Mutations in a nanobody directed at plasmid stabilization protein

A loop phenylalanine of the target, plasmid stabilization protein, lay at the centre of the modelled binding site, surrounded by side chains from the nanobody's CDR1 and CDR2 loops.

Target sequence: MDIELTNFFKKKAQKLIKKDPSLNSALKKQINLFRSNPFYPSLHLHKLQGKRSEQYAIKIKSDLRALSIKSMDKKDTYIFFDLVTHDEY

Starting nanobody: EVQLVESGGGLVQPGRSLTLSCAASGFTISGRTMGWYRQAPGKQRELVAAILGSLTYYADSVKGRFTISRDNAKNSIYLQMNSLRPEDTALYYCARIDLGDDSATVVWGQGTQVTVSS

Predicted starting complex, target first:
Amino acid sequence: MDIELTNFFKKKAQKLIKKDPSLNSALKKQINLFRSNPFYPSLHLHKLQGKRSEQYAIKIKSDLRALSIKSMDKKDTYIFFDLVTHDEY
Amino acid sequence: EVQLVESGGGLVQPGRSLTLSCAASGFTISGRTMGWYRQAPGKQRELVAAILGSLTYYADSVKGRFTISRDNAKNSIYLQMNSLRPEDTALYYCARIDLGDDSATVVWGQGTQVTVSS
Repeated sequence: MDIELTNFFKKKAQKLIKKDPSLNSALKKQINLFRSNPFYPSLHLHKLQGKRSEQYAIKIKSDLRALSIKSMDKKDTYIFFDLVTHDEY
Repeated sequence: EVQLVESGGGLVQPGRSLTLSCAASGFTISGRTMGWYRQAPGKQRELVAAILGSLTYYADSVKGRFTISRDNAKNSIYLQMNSLRPEDTALYYCARIDLGDDSATVVWGQGTQVTVSS
């Protein structure tokens, strides 16, 4: 499985890491786990509902989640496009 | 009552194919994480494949040979097993994998035996 990050995701991650440097290692760890086995329990993988029904969420740290969707263009590729708190669901 | 019923196992020669089926009742598989585990004699049960929506996972030992799929209308999942090897011999279990906050709870089927032998 291949992973891509949008420019929006990267910029938001940099802002959050600036406020909490420990997020850098947490993001790398959780995205590497997702690449290896997205069903690891520590990822808390779930599929969003309603208007976001094609989006997948994984836990990064505390209440922070990373959102992804399957690429329409590339085989077996997931695109991380946002970082949100559970309040933003 | 939640039930998972596997079928399609059997004795096959190396290099052949089998399709396993799992019919779910008592819940709707849509939006649920479903998977296939296997247990060979003397070994621990291992995750072979899992599916949630379009997201799939395969163990390295079966990647490229096995394909998990789902049919929500039939409330069923499938495992297409190609290029079977003797080391694929195991009892295969359908599973619903409920991911909690810090743990997973698995609901098991009864299992179907796959034996790959000359």

Residues are numbered sequentially along each chain, not by an antibody scheme. The phenylalanine, target F39, touched binder T33, A50, L52, L55 and Y57. CDR2 also hydrogen-bonded to target Y56 and Y78, while CDR3 reached target P41, H44 and L45. All structures and all shifts in binding were computed, and none was checked by experiment. Each trial mutated the working design, meaning the best nanobody up to that point.

1. S54T+D101Y changed a CDR2 serine that hydrogen-bonded to target Y56 and Y78 and a CDR3 aspartate with a backbone hydrogen bond to target H44. Predicted affinity was essentially unchanged, and neither mutation was kept. T54 lost the backbone bond to target Y78 but reached K70, while Y101 lay against target D63, R65, H86 and Y89. Gains and losses may have cancelled.

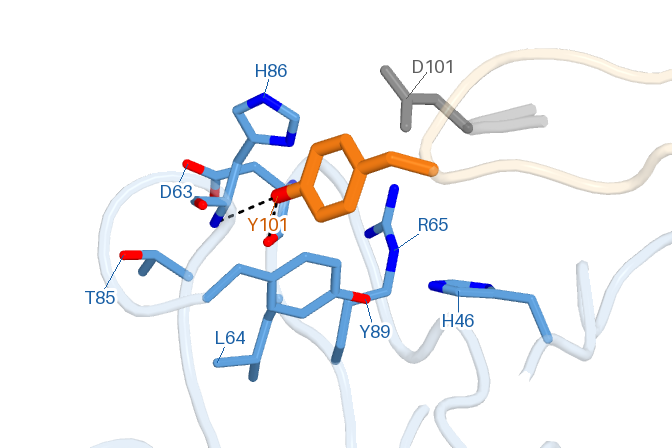
D101Y near target D63, R65, H86 and Y89, with the old binder laid onto the new pose (old side chain gray, new orange, target blue). Each close-up shows one of several predicted models, with close polar atoms joined by dashes; the text counts only contacts that most of the models share.

2. L52F+G53A altered a CDR2 leucine nestled among target F39, L45, H46, K47 and Y56, and a glycine that grazed K47 and Y56. The variant scored below the working design and was dropped. F52 kept these neighbours and A53 made firmer contact, but hydrogen bonds to target Y56 and Y78 were lost, suggesting that added bulk displaced the loop.

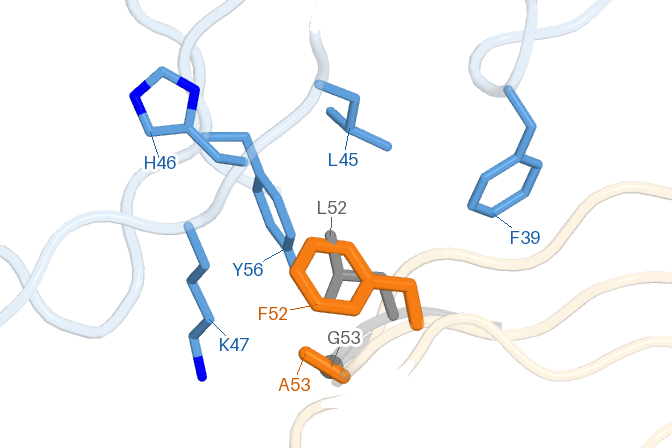
L52F+G53A beside target F39, L45, H46, K47 and Y56.

3. L55V shortened a CDR2 side chain touching target F34, P38, F39, L45, Y56 and Y78. It gave a predicted gain and entered the working design. Valine kept the backbone bond to target Y78 but no longer reached F34, and binder L52 lost its backbone bond to target Y56. These contacts did not explain the improvement.

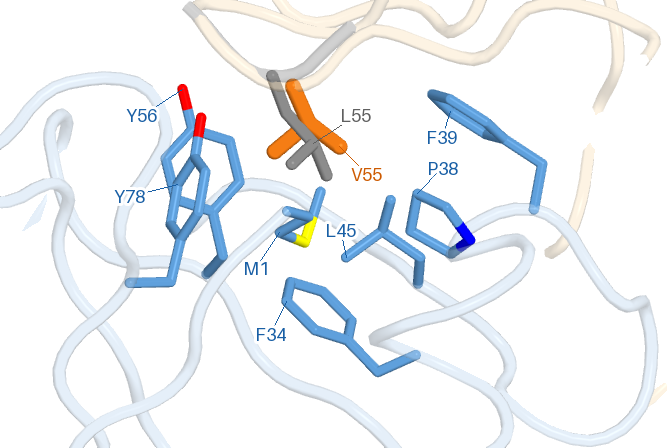
L55V among target F34, P38, F39, L45, Y56 and Y78.

4. Y57E+L99E replaced a CDR2 tyrosine resting on target N37, P38 and F39 and a CDR3 leucine touching target P41. The predicted loss was large, and the pair was rejected. The nanobody could not be placed reliably, probably because charged groups suited this largely nonpolar surface poorly, although neither mutation was tested alone.

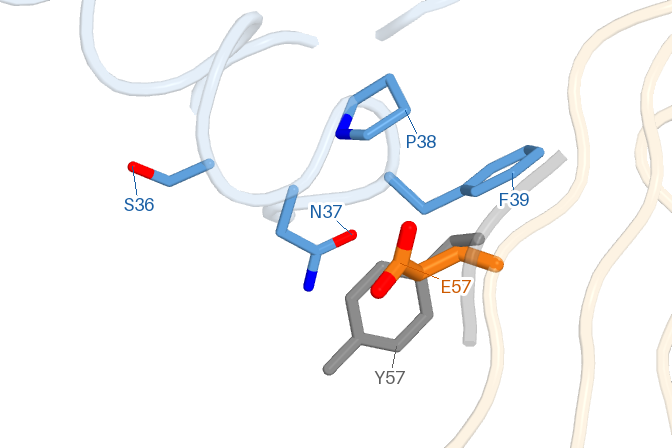
Y57E beside target N37, P38 and F39.

5. L52D+G53A returned to the leucine lying between target F39, L45, H46, K47 and Y56, and the glycine at the edge of K47 and Y56. Predicted affinity was far lower, and the working design stood. No dependable binding mode emerged. The cost of burying a carboxylate in place of leucine was a plausible cause.

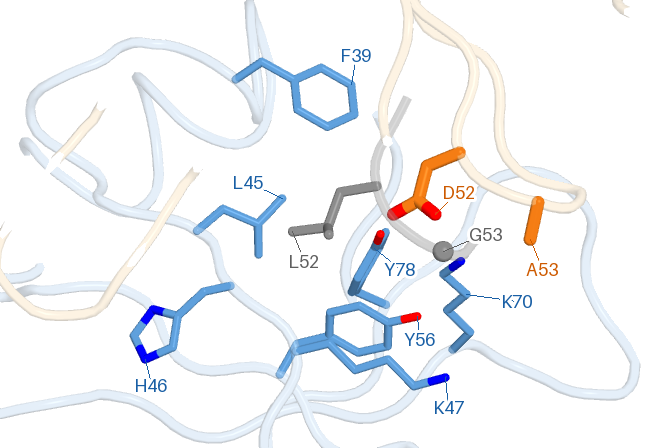
L52D+G53A with target F39, L45, H46, K47 and Y56.

6. V55I+T56Y modified the valine contacting target P38, F39, L45, Y56 and Y78, and a CDR2 threonine that brushed target M1, P38 and F39. The variant scored about level with the working design and was not adopted. I55 reached target F34 but lost the backbone bond to Y78, possibly an even trade. The new tyrosine only skimmed target F39.

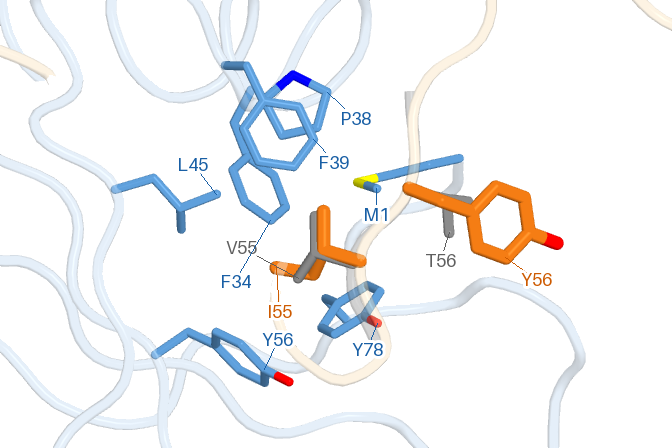
V55I+T56Y near target F34, P38, F39 and Y78.

7. L52W put tryptophan where leucine met target F39, L45, H46, K47 and Y56. A large predicted loss followed, so leucine stayed. The complex could not be modelled with confidence, and the indole was probably too big for this space.

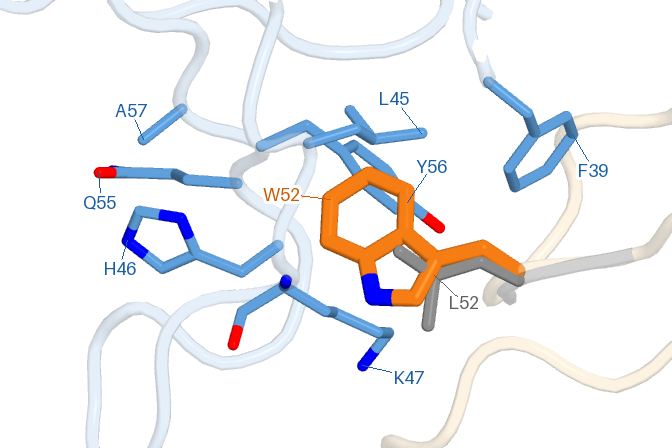
L52W near target F39, L45, H46, K47 and Y56, with the variant laid onto the earlier design's pose.

8. T56M+Y57L exchanged the threonine lightly touching target M1, P38 and F39 and the tyrosine covering target N37, P38 and F39. Predicted affinity was lower, and both were discarded. M56 grazed target F39, and L57 retained only F39. Leucine may have covered this loop less well than a flat ring, though its effect was not isolated.

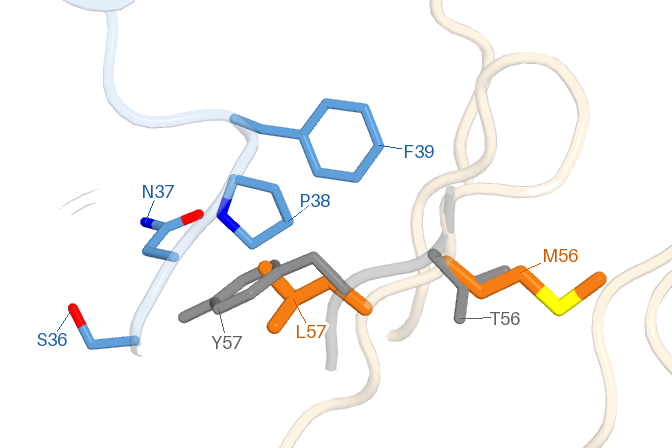
T56M+Y57L beside target N37, P38 and F39.

9. L52F, now alone, replaced the leucine contacting target F39, L45, H46, K47 and Y56. It scored below the working design and was set aside. Phenylalanine touched the same residues, so the contacts offered no explanation, but a poorer fit of the larger, rigid ring seemed likely.

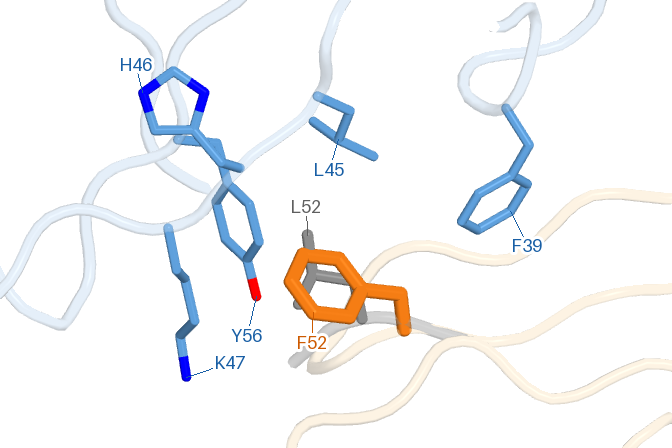
L52F among target F39, L45, H46, K47 and Y56.

10. A50F+V55M enlarged a CDR2 alanine lying against target F39 and the valine touching target P38, F39, L45, Y56 and Y78. The pair brought a large predicted loss and was not kept. No reliable pose was found. A ring at position 50 might have crowded target F39, but this trial could not separate the mutations.

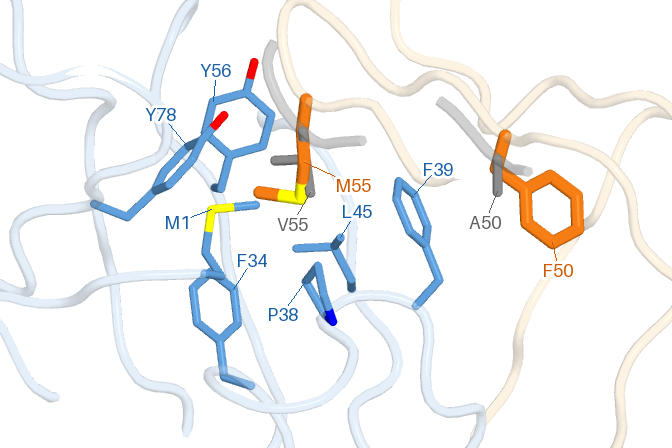
A50F+V55M with target F34, P38, F39, L45, Y56 and Y78.

11. Y57F+V106P removed the hydroxyl from the tyrosine on target N37, P38 and F39, and changed a CDR3 valine without persistent target contact. Predicted affinity was higher, and both joined the working design. F57 retained target N37 and F39, while P106 made no lasting contact. Binder D101 gained a salt bridge to target R65 and a hydrogen bond to H86, binder S54 reached target K70, and binder V55 left target L45. Proline may have reshaped CDR3, but neither mutation could be credited alone.

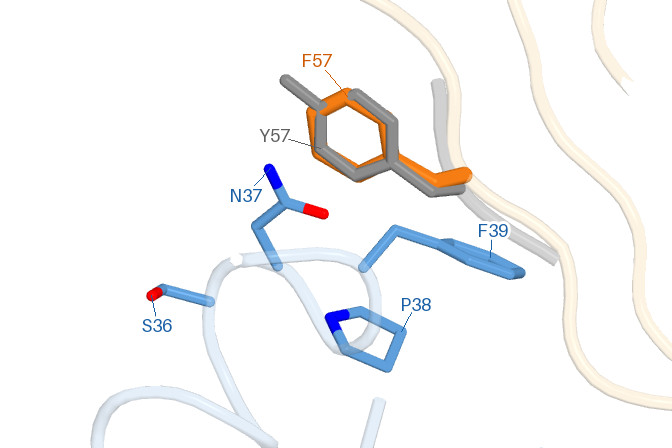
Y57F beside target N37, P38 and F39.

12. G100L+D101E altered a CDR3 glycine skirting target H44, L45 and H46 and the aspartate bonded to target H44, R65 and H86. The result was a predicted loss, leaving the working design unchanged. L100 only brushed target H44, E101 held no stable contact, and binder S54 lost target K70. Either the longer acid or reduced backbone flexibility could have disrupted the polar network.

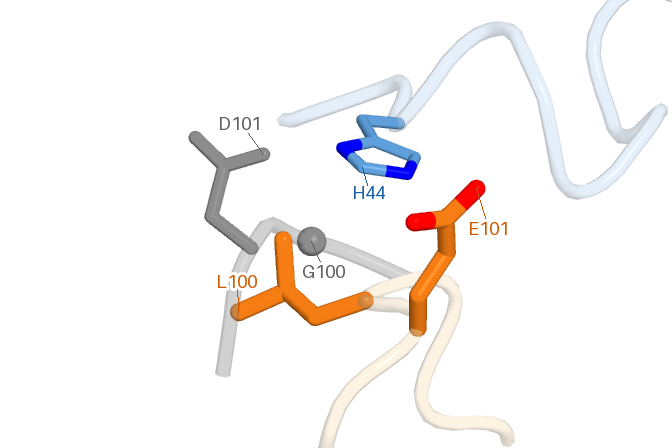
G100L+D101E near target H44, with the old binder laid onto the new pose.

13. F57I substituted a branched side chain for the ring on target N37 and F39. It scored far below the working design and was rejected. Isoleucine touched the same residues, so contacts alone did not account for the drop. An aromatic face probably matched this surface better.

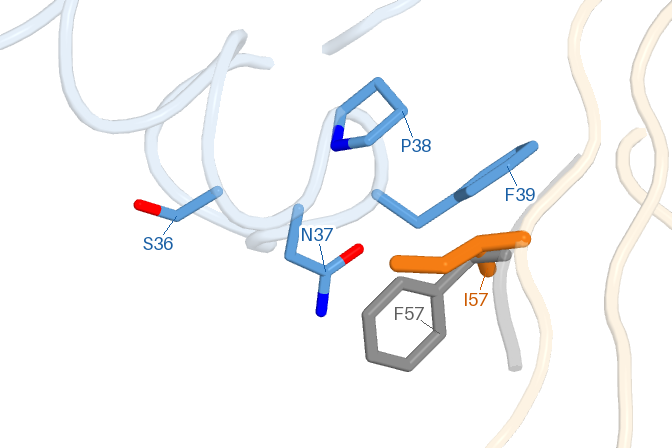
F57I beside target N37, P38 and F39.

14. L52I+L99Y changed the CDR2 leucine among target F39, L45, H46, K47 and Y56, and the CDR3 leucine, by then touching target F39. Predicted affinity was much lower, and both leucines were retained. The nanobody's placement became uncertain. Branching nearer the backbone at 52, extra bulk at 99, or both may have disturbed packing around target F39.

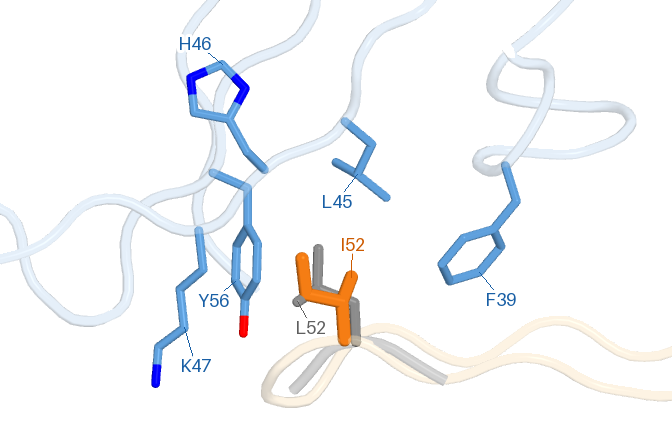
L52I among target F39, L45, H46, K47 and Y56.

15. T56W enlarged the threonine that made glancing contact with target P38 and F39. It produced a predicted loss and was dropped. Tryptophan reached target M1 and D76, and binder V55 regained target L45. The added contacts left the loss unexplained.

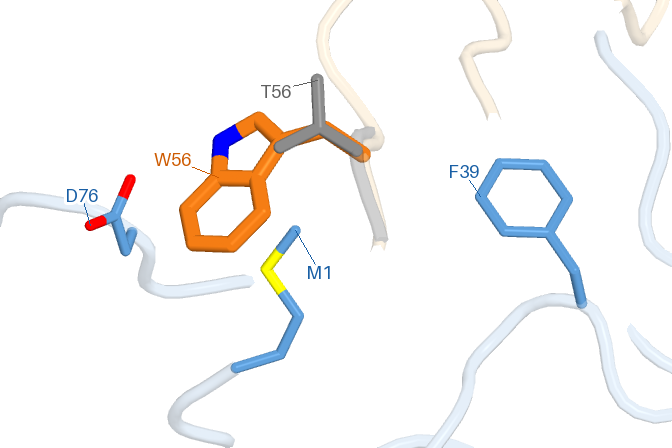
T56W near target M1, F39 and D76.

16. S54E+V55M replaced the serine that bonded to target Y56 and Y78 and touched K70, and the valine against target P38, F39, Y56 and Y78. The variant scored above the working design and replaced it. E54 formed a salt bridge with target K70, keeping only the backbone bond to Y56 from its former hydrogen bonds. M55 added target F34 and L45. Binder L52 recovered its backbone bond to target Y56, and binder L99 touched target P41. Charge pairing and fuller nonpolar packing may both have helped. Methionine's acceptance here also pointed to A50F as the likelier problem in trial 10.

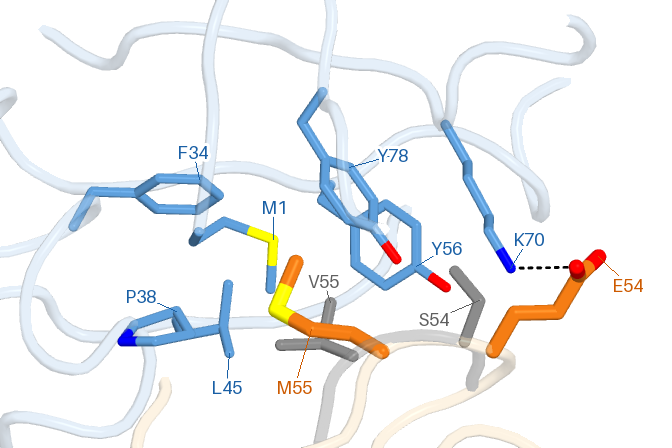
S54E+V55M with target F34, L45, Y56, K70 and Y78.

The best design carried S54E+L55M+Y57F+V106P relative to the start. Its predicted affinity was far higher, and its interface was modelled with confidence.

Final nanobody: EVQLVESGGGLVQPGRSLTLSCAASGFTISGRTMGWYRQAPGKQRELVAAILGEMTFYADSVKGRFTISRDNAKNSIYLQMNSLRPEDTALYYCARIDLGDDSATPVWGQGTQVTVSS

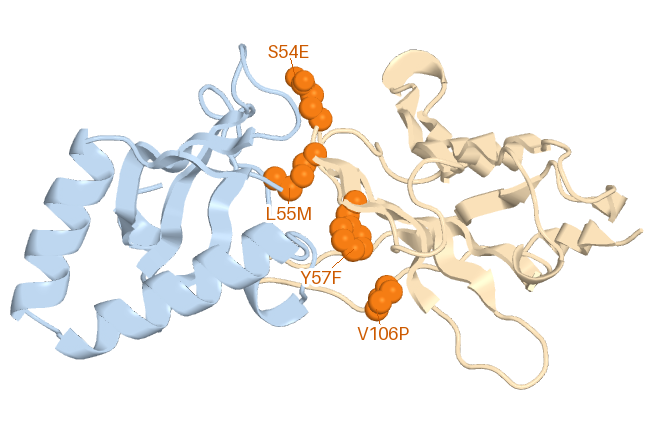
The whole final complex, with the target pale blue, the binder pale orange and the side chains that differ from the start as orange spheres.

Overall, the predictions favored close, largely nonpolar packing around target F39, supplied by binder T33, A50, L52, M55, F57 and L99. They preferred leucine at 52, where every variant with a replacement scored lower, and an aromatic ring at 57. Position 55 accepted several hydrophobic side chains, with no simple trend in size. At the margins, the best design paired binder E54 with target K70 and binder D101 with target R65 and H86, although these contacts arose in double mutants.

The predictions disfavored rings at 52, aliphatic replacements at 57 and tryptophan at 56. Paired mutations also argued, less directly, against acids at 52, 57 or 99, bulk at 50, and changing G100 and D101 together. Matching the shape and charge of the site appeared to matter more than adding contacts.